Q: The target is a bacterial short-chain dehydrogenase: MPDLKGRTALVTGSSRGIGRGIAERLAASGAHVAVHYGHDERAAAETVAHLRERGGEAFAVGADLSTVAGVDTLLAEAGARFAESGRDRLDVLVNNAGFSTTFFEATTPEIFDRLFAVNARAPFFLVQRALPLLADGGRVVSVSSAAIRVAVSDVAYTMAKAAVVAMNRTLAHLLGERGITVNTVAPGAVDTDLTAAERREEPETRQVIIDMTALGRIGTPPDVADVVAFLASDEARWVTGQCVEVSGGLFLGLPPGIAH

The starting nanobody, numbered sequentially along its chain: QVQLVETGGGLVQAGGSLRLSCAASGNISGMNSVGWYRQAPGKQRELVAAIFSDGGPIYADSVQGRFTISRDNAKNAVYLQMNSLTPEDTAVYFCNAYPSGATFPLLGKEYWGQGTQVTVSS

Predicted structure:
């Protein structure tokens, strides 16, 4: 199990879903975790309480990542809160905040701009503005999506998630002299509270995903979080500039039963 | 299956207010987006306001400051409060919901209401 004792971590969008799973997993490995939320302060407080109940160190920070001012606020507040605990560096930055919107014909310029501001622009400026705070030997891990490989209904989402992968390859090169690794995870279909309506109203879609997944199930937040914890650890010190799809083998070919 | 039914449209004089309601037959809690679009005669359907899974509303520039979108999960409803109406706001208003969310929005089904007419007279 990766060991993160004495390390600080900031996980964006970590009040629920995959981001909460990541925050829980890093805290279980001994990291001091900043839990970021956009609007749901109560969910963030519940996540922090859960981490603390298990002996972890955590705090919540609210910020609107649809603006660069929100990025600056997040980093300033997280930095100050870590400093109160005697920690002057950020060891792990996880760019997880993001959302999907709607299908191609319904995507307006306003929808497009908000999606890009959160899913692509914020990761860019989070890394850039965190450079003075990021530790040498630190870790940047971004959450993309298997939607960069498998066609999905939200075209703008795919564009933003692909941009993050491309950005991280260049950042891995630029930050390598500081021993900082920069990697991406690309989850497939994952059960979260955000998929609750889809589970109720689209059972046939869910079954298609299961049938087209080599490991024969929908993922869970821990399935993704365990890979993020590895990439955040010293064991991943020679892994940089990579994109790891964490999808259970989604849409690799014909359904396994049919292929045989 | 989600069905969306809009109410609250009608005729109103310029400067007036209306409150549109969208009742859903299925649970809209946890939907990736819920929102209002409008279509005037001879024009394309345009966004008016939406709430996305990141929690924050967005508004078209033409309605910013005058319209407010809200949702009531207990009543399974979405509302649009429209203030300071002008004749340019005259359109059919449609409620919309999109359940697909998360990191992999494959094959999401979009739900639309049949629309409610709003007419703003000068």
């Amino acid at each position: 199990m990766p060991d993160l004792k004495g390390r600080t971590a900031l996980v964006t969008g970590s009040s629920r879903g995959i981001g909460r799973g990541i925050a829980e997993r890093l805290a279980a490995s001994g990291a001091h975790v900043a839990v970021h939320y956009g609007h749901d302060e109560r969910a963030a407080a519940e996540t922090v309480a859960h981490l603390r109940e298990r002996g972890g160190e955590a705090f919540a920070v609210g910020a609107d990542l649809s603006t660069v001012a929100g990025v600056d606020t997040l980093l300033a507040e997280a930095g100050a809160r870590f400093a109160e605990s005697g920690r002057d560096r950020l060891d792990v930055l996880v760019n997880n905040a993001g959302f999907s919107t709607t299908f191609f014909e319904a995507t307006t310029p306003e929808i497009f701009d908000r999606l890009f501001a959160v899913n692509a622009r914020a990761p860019f400026f989070l890394v850039q503005r965190a450079l003075p705070l990021l530790a040498d030997g630190g870790r940047v891990v971004s959450v993309s999506s298997a939607a960069i490989r498998v066609a999905v209904s939200d075209v703008a989402y795919t564009m933003a998630k692909a941009a993050v992968v491309a950005m991280n390859r260049t950042l891995a090169h630029l930050l390598g002299e500081r021993g900082i690794t920069v990697n991406t995870v690309a989850p497939g279909a994952v059960d979260t509270d955000l998929t609750a309506a889809e589970r109720r109203e689209e059972p046939e879609t869910r079954q298609v995903i299961i049938d087209m997944t080599a490991l024969g199930r929908i993922g869970t937040p821990p399935d993704v979080a365990d890979v993020v914890a590895f990439l955040a650890s010293d064991e991943a010190r020679w892994v940089t500039g990579q994109c790891v799809e964490v999808s259970g083998g989604l849409f690799l070919g014909l359904p396994p039963g049919i292929a045989h | 299956q989600v069905q969306l039914v809009e109410t609250g449209g009608g005729l109103v004089q310029a400067g007036g207010s209306l409150r549109l309601s969208c009742a859903a037959s299925g649970n809209i809690s946890g939907m990736n987006s819920v929102g209002w679009y409008r279509q005037a005669p001879g024009k394309q359907r345009e966004l008016v306001a939406a709430i996305f899974s990141d929690g924050g509303p967005i508004y078209a520039d033409s309605v910013q400051g005058r319209f407010t979108i809200s949702r009531d999960n207990a009543k399974n409803a979405v509302y649009l409060q429209m203030n300071s109406l002008t004749p340019e706001d005259t359109a059919v208003y449609f409620c919309n919901a999109y359940p697909s969310g998360a990191t992999f929005p494959l094959l999401g089904k979009e739900y639309w209401g049949q629309g409610t007419q709003v007419t703003v007279s000068s």

A: All structures and binding outcomes here are computed predictions, not measurements.

Q: What does G26R/I58S do? In the binder, G26 of CDR1 grazes target E201, while I58 of CDR2 packs against target E110, I111 and R114.

A: It ranks worse. R26 forms salt bridges with target E201 and E202, but S58 only brushes target E110. Lost packing may outweigh the new charge pairs.

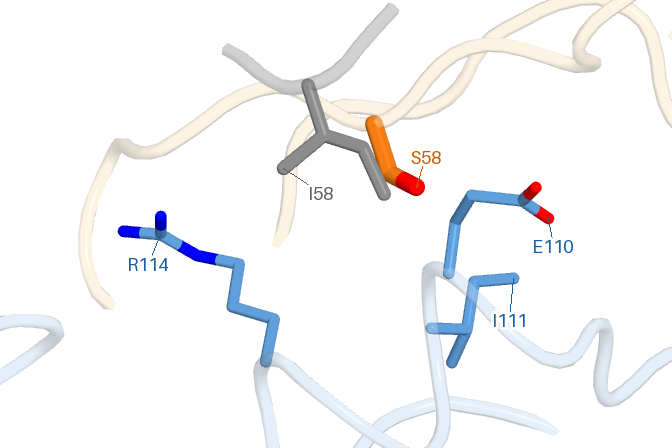
I58S beside target E110, I111 and R114, with the old side chain gray, the new one orange and target residues blue. Only one of the repeated predictions is pictured each time, with dashes for its possible hydrogen bonds; the description keeps to bonds found in a majority of the models.

Q: And G30D/D54Q? Binder G30 skims target L194 and A197; binder D54 pairs with target R114, packs against F99 and hydrogen-bonds through its backbone to H39.

A: The ranking is about level, so the parent sequence stays. The binder shifts, D30 pairs with target R16, and Q54 rests on target V118. One salt bridge may compensate for the other.

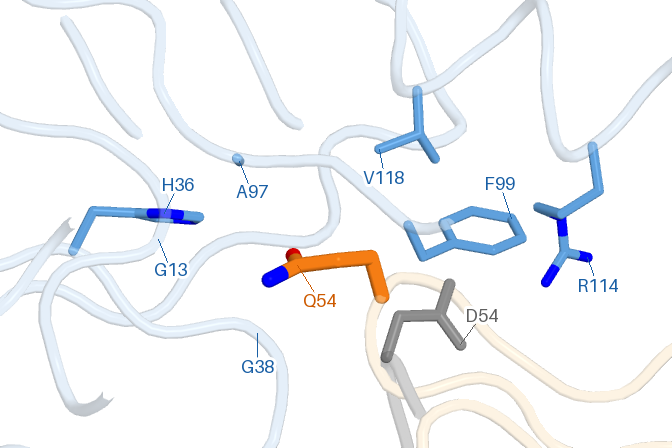
D54Q with target F99, R114 and V118.

Q: What about D54P/K109R, changing that aspartate and a CDR3 lysine lying against target E202?

A: This pair ranks worse. P54 still meets target F99 but loses the salt bridge and backbone hydrogen bond, and R109 hardly reaches target E202. Either loss could matter.

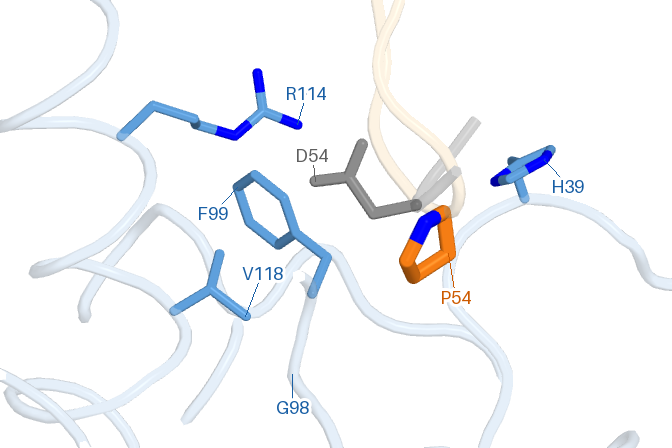
D54P with target H39, F99 and R114.

Q: How does F52T/L107F fare? Binder F52 lies against target F99, T101 and I111, and binder L107 against target T205.

A: It ranks better and becomes the parent sequence. T52 keeps contact with target F99 and hydrogen-bonds to R114, while F107 packs against target V152 and S153. The new polar bond, the larger CDR3 side chain or both may help.

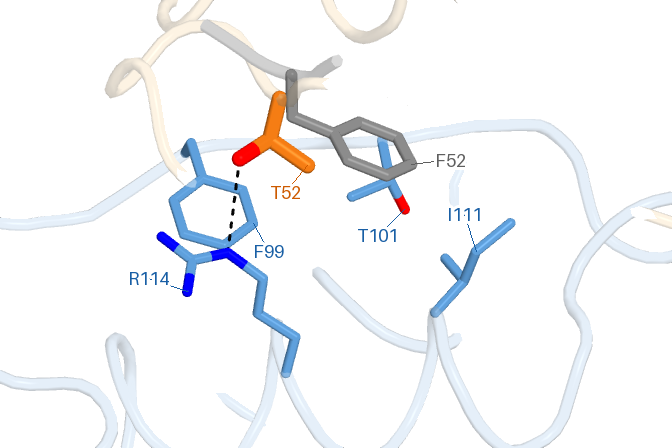
F52T with target F99, T101, I111 and R114.

Q: What happens with F104H? This CDR3 phenylalanine sits among target A146, A147, V150, V152, G188, A189 and L250.

A: The design ranks worse. The binder moves, leaving H104 out of the pocket and just brushing target E202. Such a nonpolar cavity probably suits phenylalanine more than polar histidine.

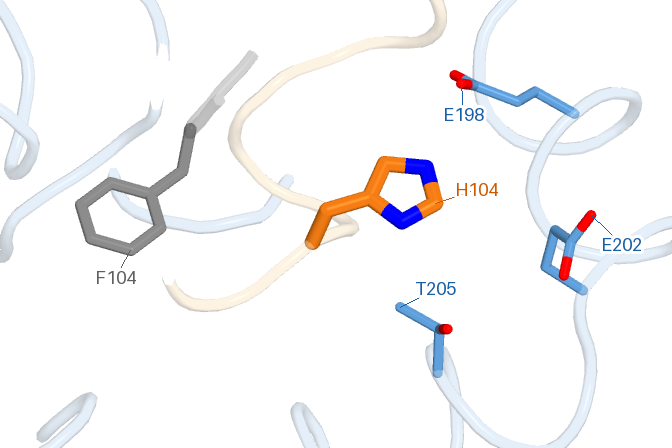
F104H near target E198, E202 and T205, with the old binder overlaid on the new pose.

Q: And S33T, where the CDR1 serine only grazes target T101?

A: It ranks better and is kept. T33 packs against target T101 and hydrogen-bonds to its backbone. The added methyl group plausibly supplies packing and steadies the hydroxyl.

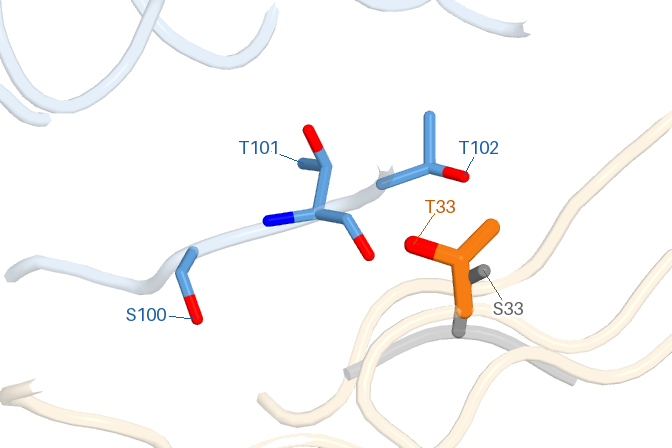
S33T with target S100, T101 and T102.

Q: What of A102F/E110L in CDR3? Binder A102 hydrogen-bonds through its backbone to target S100, and binder E110 leans on target F103.

A: Together they rank worse. F102 reaches target R206, I209 and I218, and L110 still meets target F103. However, the binder shifts and its T33, T52 and Y98 lose hydrogen bonds, which may explain the drop.

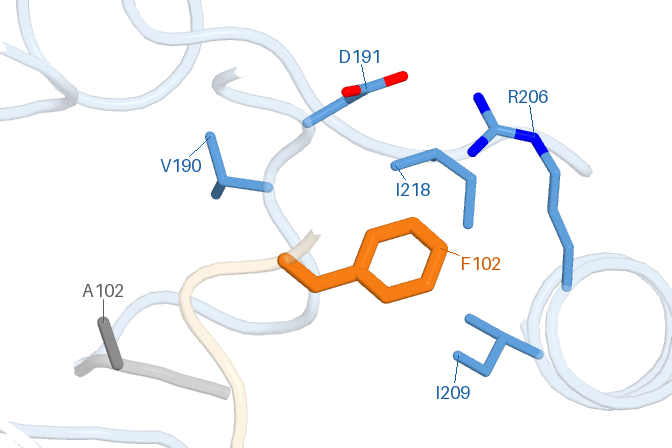
A102F near target R206, I209 and I218, with the old binder overlaid on the new pose.

Q: How about P99R? This CDR3 proline has no lasting contact with the target.

A: Arginine ranks better and joins the parent sequence. It forms salt bridges with target E201 and E202, so a previously idle position likely benefits from complementing this acidic patch.

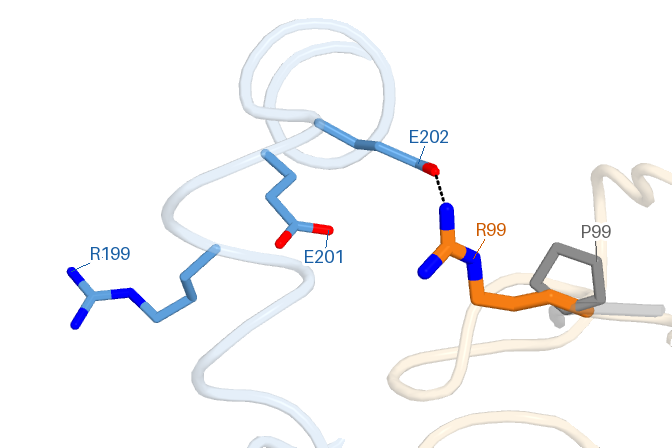
P99R with target R199, E201 and E202.

Q: What does I58R/T103D do? Binder I58 packs against target E110, I111 and R114, and binder T103 lightly touches target G188, A189 and V190.

A: It ranks far worse. In a shifted pose, R58 packs only against target E110, while D103 meets target I18 and bonds through its backbone to Y157. Lost packing at 58 or a poorly accommodated charge at 103 could be responsible.

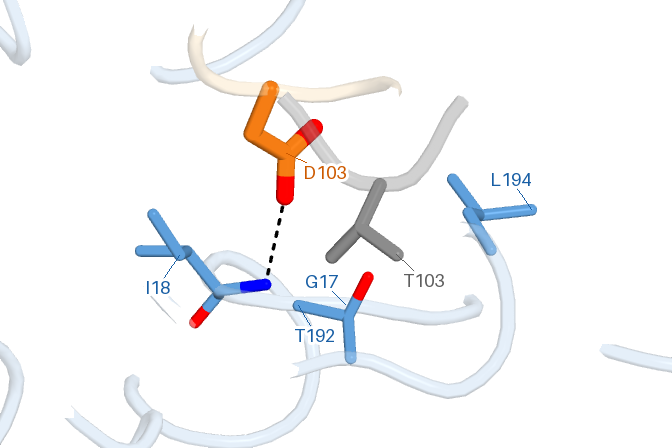
T103D near target I18, T192 and L194, with the old binder overlaid on the new pose.

Q: And A102F alone? In the current parent sequence, the alanine just skims target L194 and T195.

A: The ranking barely moves, and alanine stays. F102 packs against target A189, T195, R206 and I209, so extra contact need not help. The earlier drop may have involved E110L, though the parent sequence differed then.

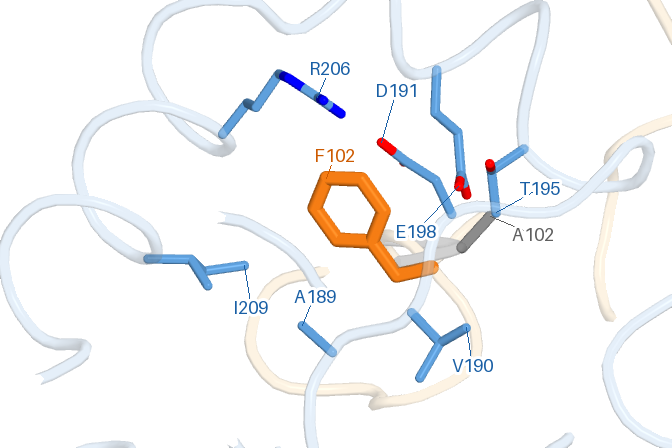
A102F with target A189, T195, R206 and I209.

Q: What about S53G/Y59E in CDR2? Binder S53 brushes target F99 and S100, and binder Y59 brushes target E110.

A: That trial ranks worse. G53 still grazes target F99, E59 has no stable partner, and binder D61 now sits near target E110. Repulsion between acids or a floppier loop may contribute.

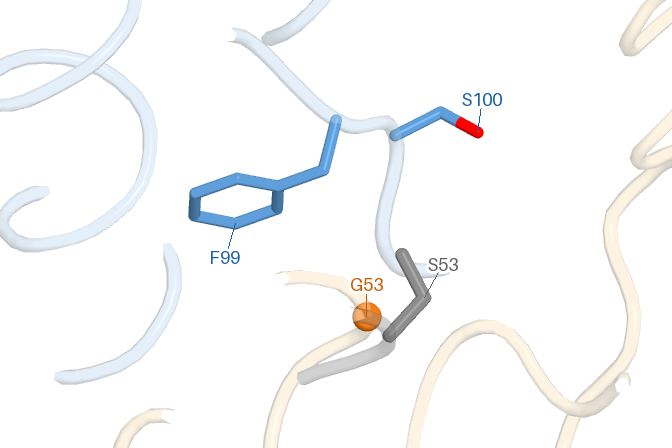
S53G with target F99 and S100.

Q: How does T103N/K109H fare? Binder T103 has only glancing contact with target G188, A189 and V190, while binder K109 forms a salt bridge with target E202.

A: It ranks better, and both swaps carry forward. N103 packs against target I18 and V190, hydrogen-bonds to the G188 backbone, and uses its own backbone to bond with target S145 and Y157. H109 merely rests on target E202. The asparagine's network is a plausible cause, but neither swap is tested alone.

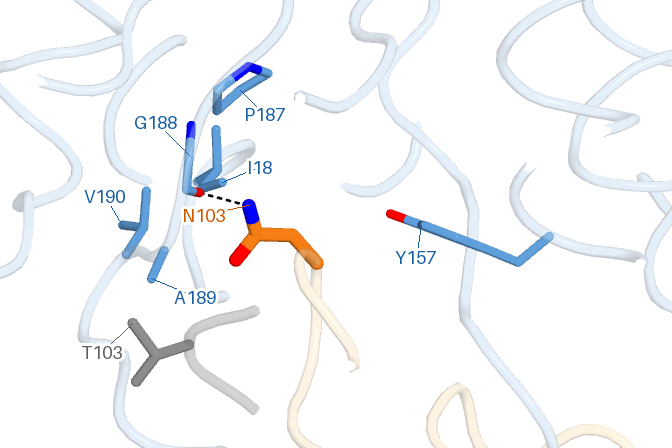
T103N with target I18, Y157, G188 and V190, the old binder overlaid on the new pose.

Q: And G56M/Y98W? Binder G56 skims target H39 and R114; binder Y98 lies along target T101, T102 and F103 and hydrogen-bonds to S153.

A: The result ranks far worse. W98 keeps the packing but lacks tyrosine's hydroxyl and loses the bond to target S153. M56 presses against target R114, which loses its bond to binder T52. Either missing bond may matter.

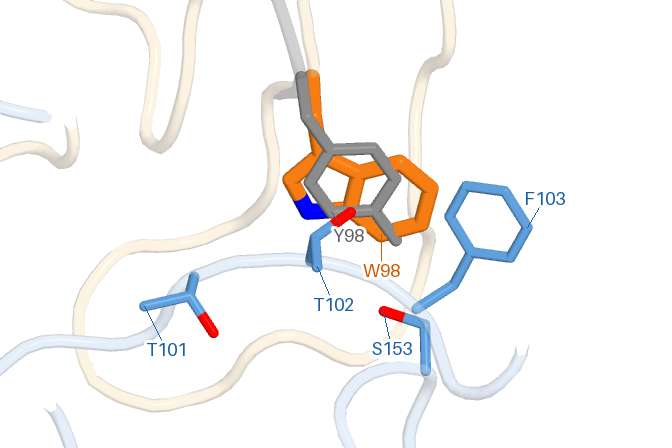
Y98W with target T101, T102, F103 and S153.

Q: What does N103Y do to the asparagine that sits against target I18 and V190 and bonds with S145, Y157 and G188?

A: Tyrosine ranks far worse. It lies against target R199, R206 and I209 instead, and binder P105 loses packing with target S100 and Y157. The ring is probably too bulky for the asparagine's niche.

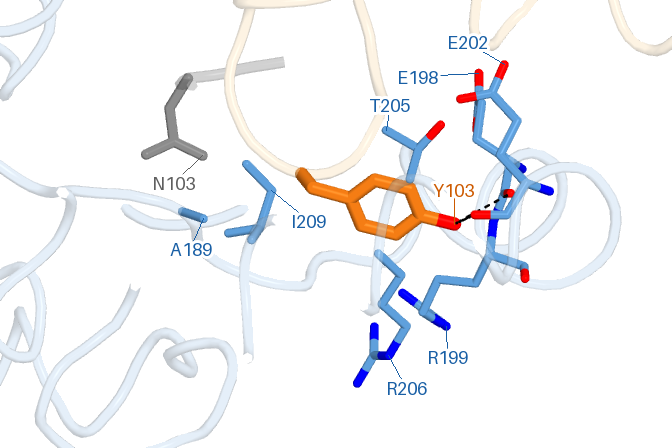
N103Y near target R199, R206 and I209, with the old binder overlaid on the new pose.

Q: Which design is best overall?

A: The one carrying S33T/F52T/P99R/T103N/L107F/K109H, which ranks far better than the start and has a confidently predicted interface.

Its sequence: QVQLVETGGGLVQAGGSLRLSCAASGNISGMNTVGWYRQAPGKQRELVAAITSDGGPIYADSVQGRFTISRDNAKNAVYLQMNSLTPEDTAVYFCNAYRSGANFPLFGHEYWGQGTQVTVSS

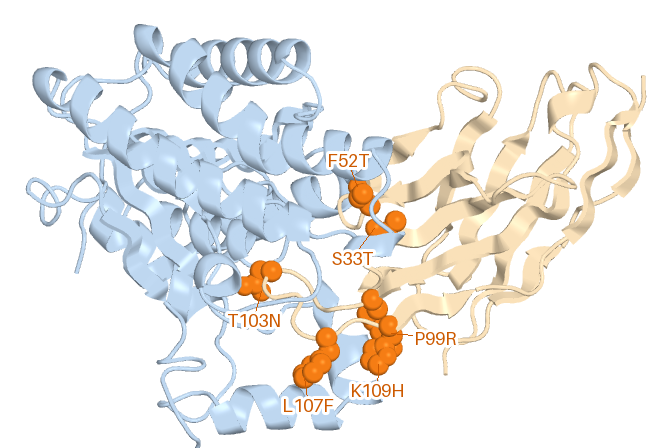
The final complex, with the target pale blue, the binder pale orange and changed side chains as orange spheres.

Q: What does this target want from a binder?

A: The predictions favor an interface centered on CDR3: phenylalanine at 104 in the nonpolar pocket, a compact, neutral hydrogen-bonding residue at 103, tyrosine at 98 reaching target S153, and arginine at 99 facing target E201 and E202. Binder P105, never varied, packs and hydrogen-bonds around target S153, while binder L106 and F107 add nonpolar contact with target I209 and V208, respectively.

Elsewhere, they favor threonine at binder 33 against target T101, and binder T52, D54 and I58 gathered around target R114. They argue against histidine at 104 and a bulky ring at 103. Less certainly, since these swaps come in pairs, they discourage polar replacements at 58, proline at 54, tryptophan at 98 and aspartate at 103.